Q: Suppose a binder has to grip a helix whose most striking feature is a tryptophan, a broad aromatic surface with charged neighbours. The target is a DNA-binding GntR-family transcriptional regulator from Pseudomonadota, and the binder is a 66-residue minibinder. Here are the two chains.
Target: MTATKSTATKSSMSAEVADKIRDAIINAAFDFGEALSEENLAAAFDVSRTPIREALNLLQLEGLVNIVPKSGTYVFTPSLEDIIELCEYRACLELQAAELSAMRNPLNLAAALERLLGQMEQAVHDGDIRIYGQLDTQYHLAFLENAGNRYLMQGYRMIMGRVATLRTQLALHAKNEPKRSMHDHAMMIQLIRENKISRLKTVLWTHIMRTSDNFMQAFQDNPIKPLTQKEVVRRKLQQGGAL
Starting binder: SRRERIKFELRYLFYDAFDAWREHRDDGDDAGADDMTRIAERIADVYERHFGPDRQIEYGRSIIRS

The predicted pose of the binder on its target:
């Protein structure tokens, strides 16, 4: 069955455009600091510039882009401090969500995580780093989805895009995380089924801390550099722009 | 740099000692848990001396000590 979008409003279209740009950023279709052309995006989505601007404003509120007056719109560029602080906040939210979800919805949580574990095993087998990262994001999100606290979810949503982008962009430079991560993921499911919530939190805590340190180490080994003036000019010439 | 690498290796060793401590306690192996406690504390002390206090290491220490 094919659904038509002929009745969509600008507001609905802006949300859809934002979702697709967010997914593109998270999946590393754009580099950190890359300029986003409103004209090219409008052409790619076959819409006017208005829903594009509205979408970019939404993404700026999420910290995924920076709209710089008289210069343009750019994919966010994390600092080392951003990585540290995002991972600290992520741990605060996820540890509490893991406790609440295991107390309130253990069966739904365990079932969701077991499905994701199976898909993650296949992604590891296939060597598909991007699919593994998407599934890892969903694995951790399942704690929030089952915690029964909409404000905890809202807080997590404000940082989850940036955390997911770090996961994708830094995955190729990180330590071999899949083997230990898969062990941790399997162990957490078992602990949920056994109602061992305190132990679940200790496994999750070291799991998140290792991921955080892997991001920091990958960032320091391969620092994100702002585009040089030459690179900015080159990109403008390739896009048909003027100096 | 070698200093930054040592910093991260000490953090990874702390997490490994923490996980081993938990596993020994889960198995009822008090002697093994005590050994891992001493190792984790030594790593934390060395880290703090050379790199200053770290909130995550102190959090892990508080869990082991409880």
């Amino acid at each position: 069955m094919t659904a038509t979008k002929s009745t969509a409003t600008k507001s609905s279209m802006s949300a859809e455009v934002a979702d697709k740009i967010r997914d593109a950023i998270i999946n590393a279709a754009f580099d950190f600091g890359e300029a986003l052309s409103e004209e090219n995006l409008a052409a790619a989505f076959d819409v006017s510039r208005t829903p594009i601007r509205e979408a970019l404003n939404l993404l700026q509120l999420e910290g995924l882009v920076n709209i710089v007056p008289k210069s343009g719109t750019y994919v966010f560029t994390p600092s080392l401090e951003d990585i540290i602080e995002l991972c600290e906040y992520r741990a605060c939210l996820e540890l509490q969500a893991a406790e609440l979800s295991a107390m309130r919805n253990p069966l739904n949580l365990a079932a969701a995580l077991e499905r994701l574990l199976g898909q993650m095993e296949q992604a590891v087998h296939d060597g598909d780093i991007r699919i593994y990262g998407q599934l890892d994001t969903q694995y951790h999100l399942a704690f929030l989805e089952n915690a029964g606290n909409r404000y905890l979810m809202q807080g997590y949503r404000m940082i989850m895009g940036r955390v997911a982008t770090l996961r994708t962009q830094l995955a190729l430079h990180a330590k071999n995380e899949p083997k230990r991560s898969m062990h941790d993921h399997a162990m957490m499911i078992q602990l949920i089924r056994e109602n061992k919530i305190s132990r679940l939190k200790t496994v999750l805590w070291t799991h998140i801390m290792r991921t955080s340190d892997n991001f920091m180490q990958a960032f320091q080994d391969n620092p994100i550099k702002p585009l040089t003036q030459k690179e900015v000019v080159r990109r403008k010439l390739q896009q048909g722009g003027a100096l | 740099s070698r200093r930054e690498r040592i910093k991260f290796e000490l953090r990874y060793l702390f997490y490994d000692a923490f996980d081993a401590w938990r596993e020994h306690r889960d198995d009822g192996d008090d002697a093994g848990a005590d050994d891992m406690t001493r190792i984790a504390e030594r790593i934390a002390d060395v880290y703090e001396r050379h790199f200053g206090p770290d909130r995550q290491i102190e959090y892990g220490r508080s869990i082991i000590r409880s």
What does the interface look like before any mutation?

A: The tryptophan is the target's Trp205. The binder's helix 1 lays Tyr15 and Phe18 against it, and helix 3 adds Gln56 and Tyr59. Around this core sit charges: the binder's Arg11 pairs with the target's Asp213, and the binder's Asp16 with the target's Arg180 and Arg210. The binding effects we discuss are plausible, but they are only predictions; structures and outcomes alike are computed, not measured.

Q: Take Phe8→Tyr with Gln56→His. Phe8, on helix 1, rests against the target's Asp213, Met216, Gln217 and Gln220. Gln56, on helix 3, hydrogen-bonds to Trp205 and touches Met209. Would this variant be predicted to bind better or worse than the parent sequence?

A: Worse, by prediction, so the parent sequence stays. Tyr8 keeps its neighbours and adds a hydrogen bond to Gln220, and the binder's Arg55 gains a salt bridge with the target's Glu88. But His56 keeps only Met209. The lost Trp205 contact may outweigh the gains, though the two mutations can't be separated here.

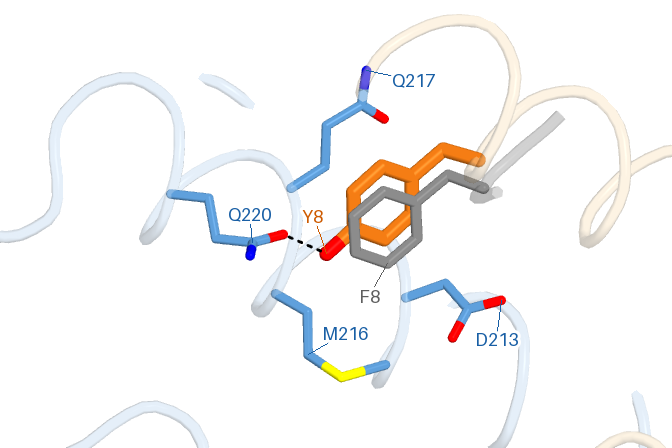
Phe8→Tyr near the target's Asp213, Met216, Gln217 and Gln220, with the old side chain gray, the new one orange and target residues blue. These views use one predicted model apiece and draw its polar contacts as dashes; only those that persist from model to model count as bonds in the text.

Q: Now Glu4→Arg with Gln56→His, on the same parent. Glu4, near the start of helix 1, only grazes the target's Gln220; Gln56 is as before. Tell me whether this is expected to affect binding.

A: It seems to: predicted binding weakens, and the parent is unchanged. Arg4 lies more fully against Gln220, while His56 again loses Trp205 and keeps Met209. That loss recurs with a different partner mutation, so it is a reasonable suspect, not a proven one.

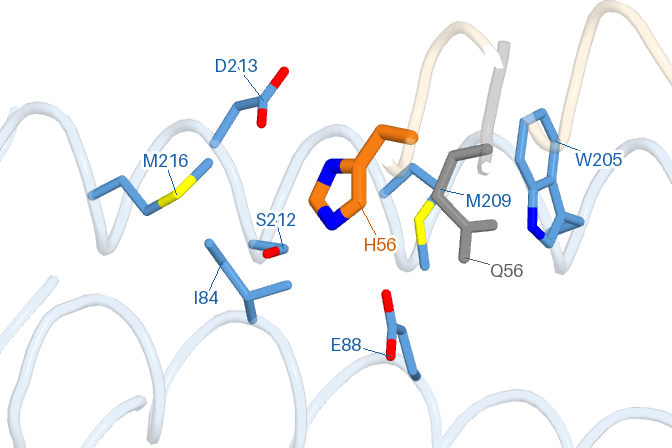
Gln56→His among target residues including Ile84, Glu88, Trp205 and Met209.

Q: Next, Phe8→Tyr with Gly60→Ala. Phe8 has the contacts already described, and Gly60, on helix 3, just brushes Trp205. Is the interaction likely to be reinforced?

A: No, it is likely undermined, and the predicted drop is large. The parent stays. The model finds no placement it trusts, so there are no new contacts to read. Tyr8 keeps its place in the earlier variant, which casts some suspicion on Ala60, perhaps because even a methyl group adds bulk beside Trp205.

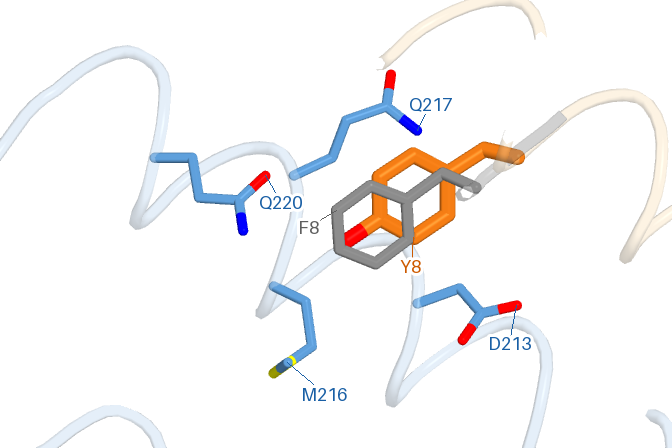
Phe8→Tyr near the target's Asp213, Met216, Gln217 and Gln220.

Q: What about Glu4→Arg with Asp26→Gln? Glu4 still only grazes Gln220. Asp26, toward the far end of helix 1, forms a salt bridge with the target's Arg199. Is this variant a stronger binder on prediction?

A: No, it is predicted to be a much weaker one, and the parent is kept. Again the binder's position can't be modelled reliably. Glutamine is neutral and can't pair with Arg199 as aspartate does, which may contribute.

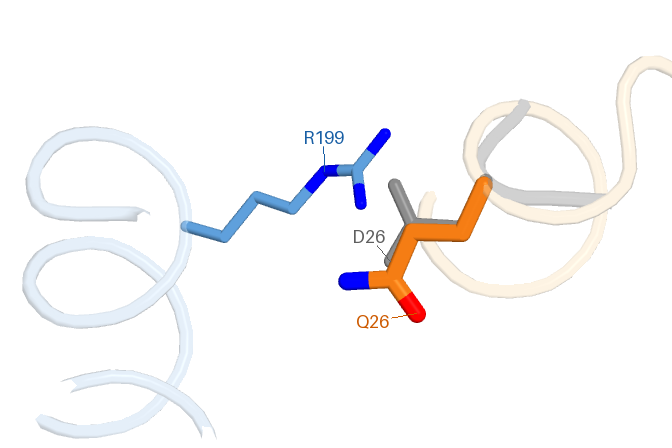
Asp26→Gln, laid onto the earlier design's pose, beside the target's Arg199.

Q: Then Glu4→Arg with Asp19→Asn. Asp19, mid-helix 1, hydrogen-bonds to the target's Thr206 and forms a salt bridge with its Arg210. Glu4 is unchanged from before. Should this pair be avoided?

A: No, it is predicted to improve binding, and both mutations carry forward into the parent. Arg4 now touches Gln220 and pairs with the target's Asp221. Asn19 keeps Thr206 but gives up Arg210. Nearby, the binder's Arg22 shifts from Val203 to Ser198 and Thr202, while Asp26 loses its salt bridge with Arg199. Opposite charges at Arg4 and Asp221 may help, but the pair shares the credit.

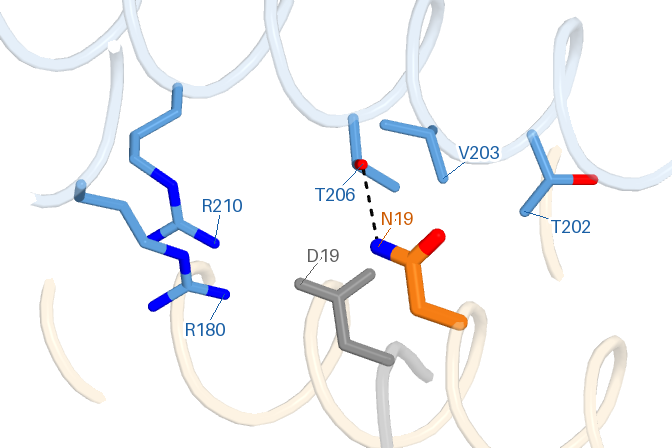
Asp19→Asn near the target's Arg180, Thr202, Val203, Thr206 and Arg210.

Q: On that parent, consider Arg11→Tyr with Tyr15→Met, both on helix 1. Arg11 pairs with Asp213. Tyr15 covers Trp205, Thr206, Met209 and Arg210, and hydrogen-bonds to Asp213. Do these mutations reduce the predicted affinity?

A: Yes, by a wide margin, so neither is kept. No dependable pose emerges. One plausible reading is that the variant loses both a positive charge facing Asp213 and an aromatic ring facing Trp205.

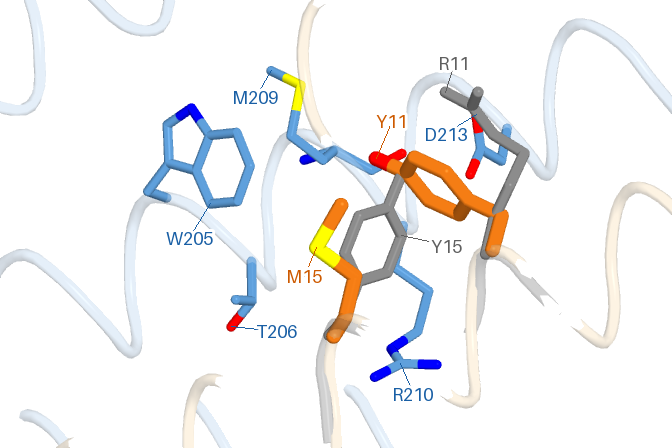
Arg11→Tyr and Tyr15→Met, laid onto the earlier design's pose, near the target's Trp205, Thr206, Met209, Arg210 and Asp213.

Q: Try Tyr12→Met with Arg55→Gln. Tyr12, on helix 1, touches Arg210 and Asp213 and hydrogen-bonds to the target's Asn214 and Gln217. Arg55, on helix 3, forms a salt bridge with Glu88. Is the variant predicted to bind better or worse than the parent?

A: Far worse, on prediction, and the parent stands. The complex can't be placed with any assurance. Methionine can't replace tyrosine's hydrogen bonds, and neutral glutamine can't pair with Glu88; either loss could matter.

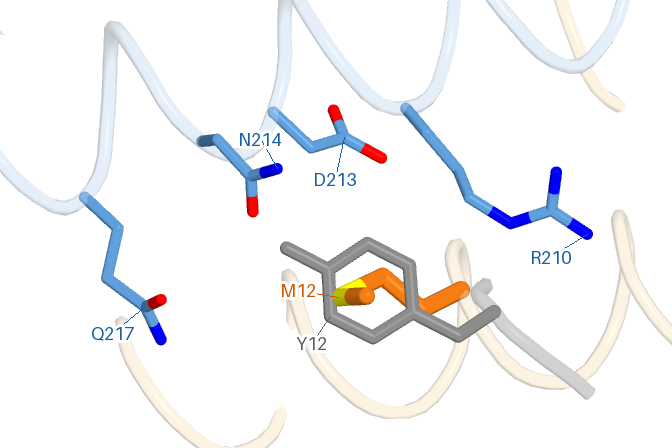
Tyr12→Met near the target's Arg210, Asp213, Asn214 and Gln217.

Q: And Arg4→Glu with Arg22→Gln? Arg4 holds Gln220 and Asp221. Arg22, on helix 1, lies along Ser198, Arg199 and Thr202, with a hydrogen bond to Thr202. Tell me whether the predictions show an effect.

A: They don't appear to: predicted binding is about the same, and the parent is retained. Glu4 slips back to grazing Gln220 and loses Asp221, while Gln22 reproduces every contact of Arg22. Position 22 may need polarity more than charge, and the Asp221 salt bridge may be worth little.

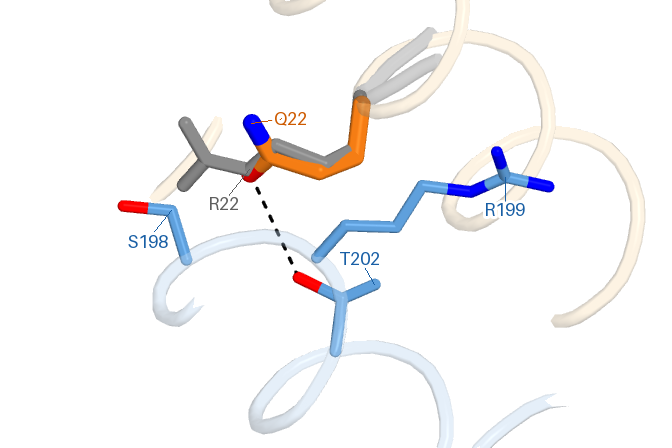
Arg22→Gln near the target's Ser198, Arg199 and Thr202.

Q: Now Tyr12→Ser with Pro53→Lys. Tyr12 has the contacts just described, and Pro53, in a loop, has no steady contact with the target. Is binding likely to be reinforced?

A: Yes, likely reinforced, according to the prediction, and Ser12 and Lys53 join the parent. Ser12 makes a single hydrogen bond, to Arg210. Lys53 still touches nothing steadily, and Tyr15 loses its contacts with Asp213. With fewer contacts overall, the interface doesn't explain the gain.

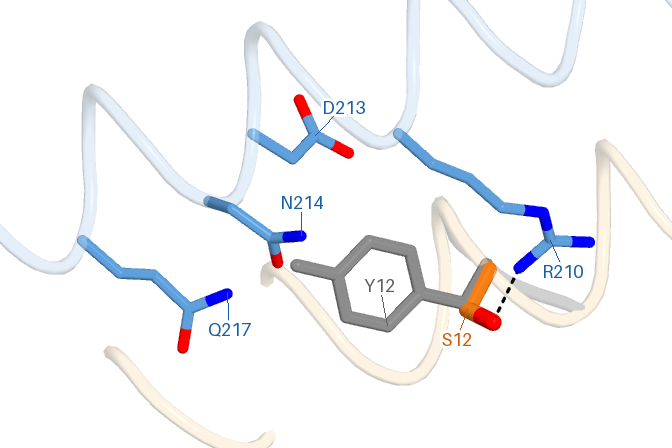
Tyr12→Ser near the target's Arg210, Asp213, Asn214 and Gln217.

Q: Arg11→Val with Tyr15→Ile comes next. Arg11 still pairs with Asp213, and Tyr15 covers Trp205, Thr206, Met209 and Arg210. Is this a stronger binder in the predictions?

A: No, it is predicted to be far weaker, and the parent remains. The modelled pose is unreliable. Valine has no charge to offer Asp213 and isoleucine no ring to offer Trp205, a likely but unseparated pair of losses.

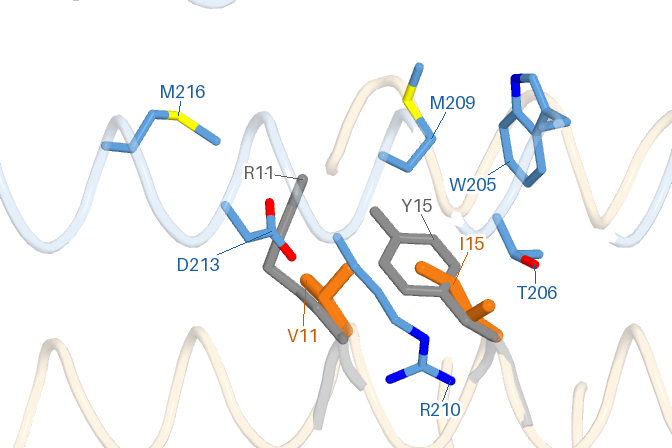
Arg11→Val and Tyr15→Ile, laid onto the earlier design's pose, near target residues including Trp205, Met209, Arg210 and Asp213.

Q: Consider Arg11→Tyr with Arg22→Met. Arg11 pairs with Asp213; Arg22 runs along Ser198, Arg199 and Thr202, hydrogen-bonding to Thr202. Should this be avoided?

A: Yes, predicted binding drops sharply, and the parent is unchanged. There is no trustworthy pose to inspect. Tyrosine lacks arginine's charge, and methionine can't supply the polar contact that glutamine preserves at position 22.

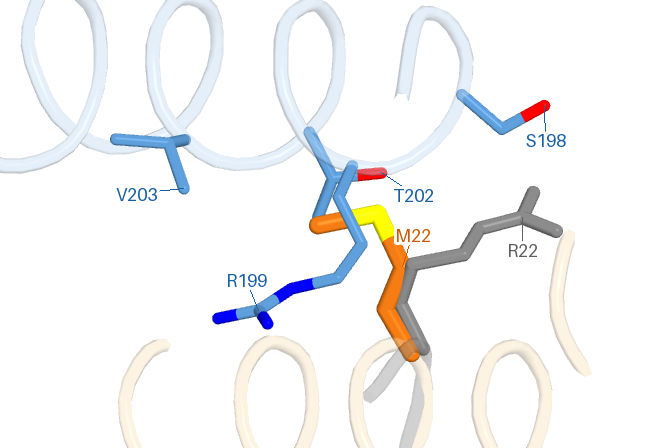
Arg22→Met, laid onto the earlier design's pose, near the target's Ser198, Arg199, Thr202 and Val203.

Q: Here is a gentler-looking pair: Tyr15→Phe with Phe18→Leu. Tyr15 covers Trp205, Thr206, Met209 and Arg210, and Phe18 sits against Thr202, Trp205 and Thr206. Does it reduce the predicted affinity?

A: Yes, severely, so the parent stays. The model can't fix the binder's position. Phenylalanine loses only a hydroxyl, while leucine loses a whole ring near Trp205. Either could contribute, and the contacts can't say which.

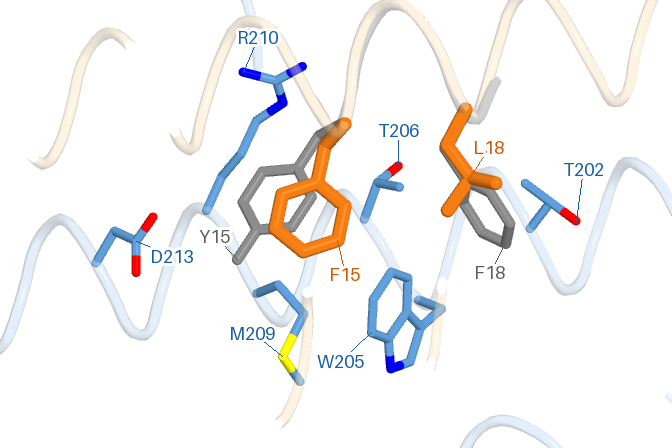
Tyr15→Phe and Phe18→Leu, laid onto the earlier design's pose, near target residues including Thr202, Trp205, Thr206 and Met209.

Q: What of Phe8→Thr with Ser12→Glu? Phe8 rests against Asp213, Met216 and Gln217, and Ser12 hydrogen-bonds to Arg210. Is the variant predicted to bind better or worse than the parent?

A: Far worse, by prediction, and neither mutation is kept. No credible arrangement is found. Threonine is smaller and more polar than phenylalanine, so a weaker hold on Met216 is one possible cause.

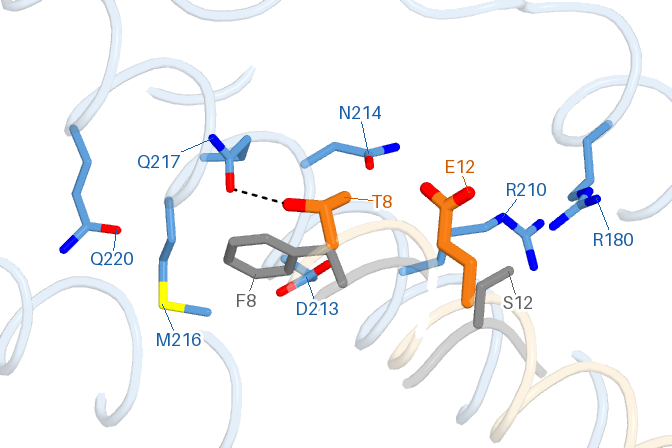
Phe8→Thr and Ser12→Glu near target residues including Arg210, Asp213, Met216 and Gln217.

Q: Next is Arg11→Gln with Arg55→Lys. Arg11 pairs with Asp213, while Arg55 touches the target's Ile84 and pairs with Glu88. Tell me whether predicted binding changes.

A: It seems to: binding is predicted to weaken greatly, and the parent holds. The pose is again too uncertain to interpret. Glutamine removes the charge facing Asp213, whereas lysine keeps its charge, so position 11 is the easier loss to rationalize.

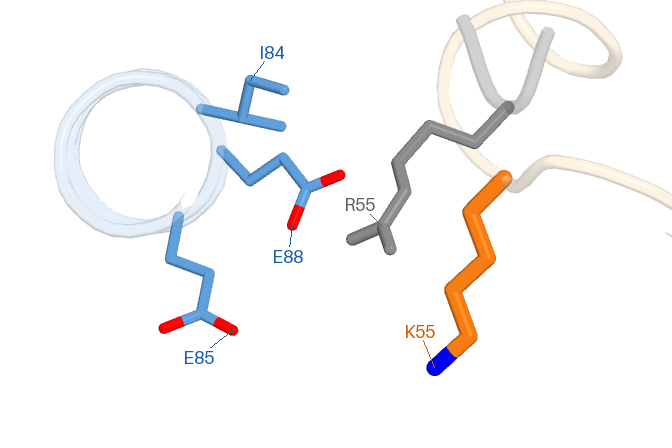
Arg55→Lys near the target's Ile84, Glu85 and Glu88.

Q: Finally, Glu23→Gly with Gln56→His. Glu23, on helix 1, lies against Arg199. In this parent Gln56 hydrogen-bonds to Glu88 and also touches Trp205 and Met209. Is the interaction likely to be reinforced?

A: Yes, likely reinforced, by prediction, and both mutations carry forward. Gly23 barely reaches Arg199, but His56 keeps all of Gln56's contacts, unlike in the earlier histidine variants. Asn19 also gains a hydrogen bond to the backbone of Val203. That may help, but the gain can't be assigned to either mutation.

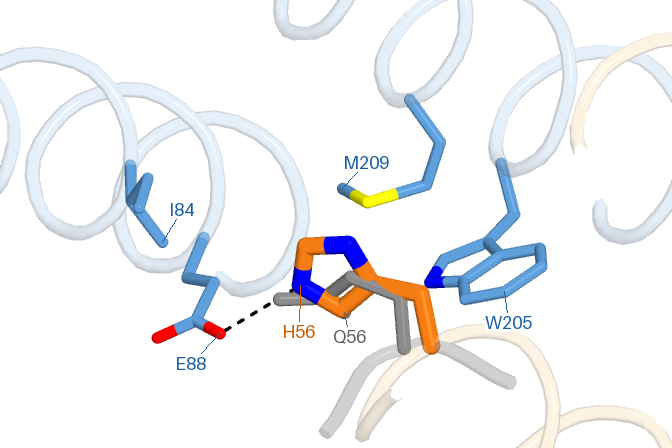
Gln56→His near the target's Ile84, Glu88, Trp205 and Met209.

Q: So which sequence is the overall best?

A: This last one, predicted to bind far better than the starting design. It carries Arg4, Ser12, Asn19, Gly23, Lys53 and His56.
Final binder: SRRRRIKFELRSLFYDAFNAWRGHRDDGDDAGADDMTRIAERIADVYERHFGKDRHIEYGRSIIRS

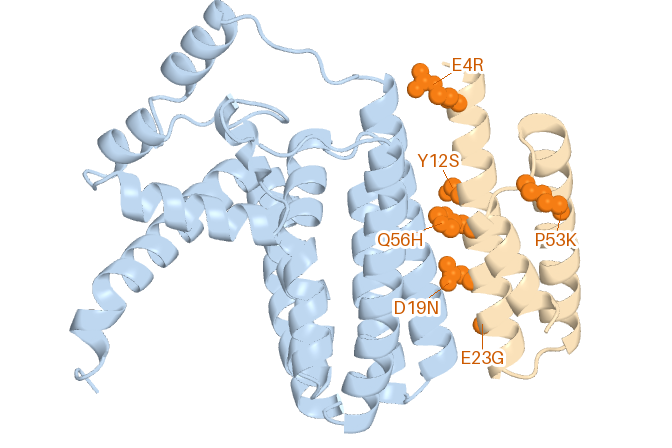
The whole final complex, with the target pale blue, the binder pale orange and the side chains that differ from the start shown as orange spheres.

Q: What does this target want from a binder?

A: The predictions favor an aromatic core on Trp205: Tyr15, Phe18 and Tyr59, with Phe8 against Met216. No replacement tried at positions 8, 15 or 18 is kept. They also favor Arg11 facing Asp213, since tyrosine, valine and glutamine all coincide with large losses, and Arg55 facing Glu88, where glutamine and lysine do too. Each of those mutations has a partner, so the blame stays shared.

Elsewhere, polar side chains suit the site: serine at 12, asparagine at 19, and arginine or glutamine at 22. His56 looks useful only when it keeps Glu88 and Trp205 in reach. Position 4 seems tolerant. What to avoid, on these predictions, is stripping charge from Arg11, trading the core aromatics for aliphatic or small polar residues, or putting methionine at 12 or 22. Asp26→Gln and Gly60→Ala also look risky, while the benefits of Gly23 and Lys53 remain unexplained.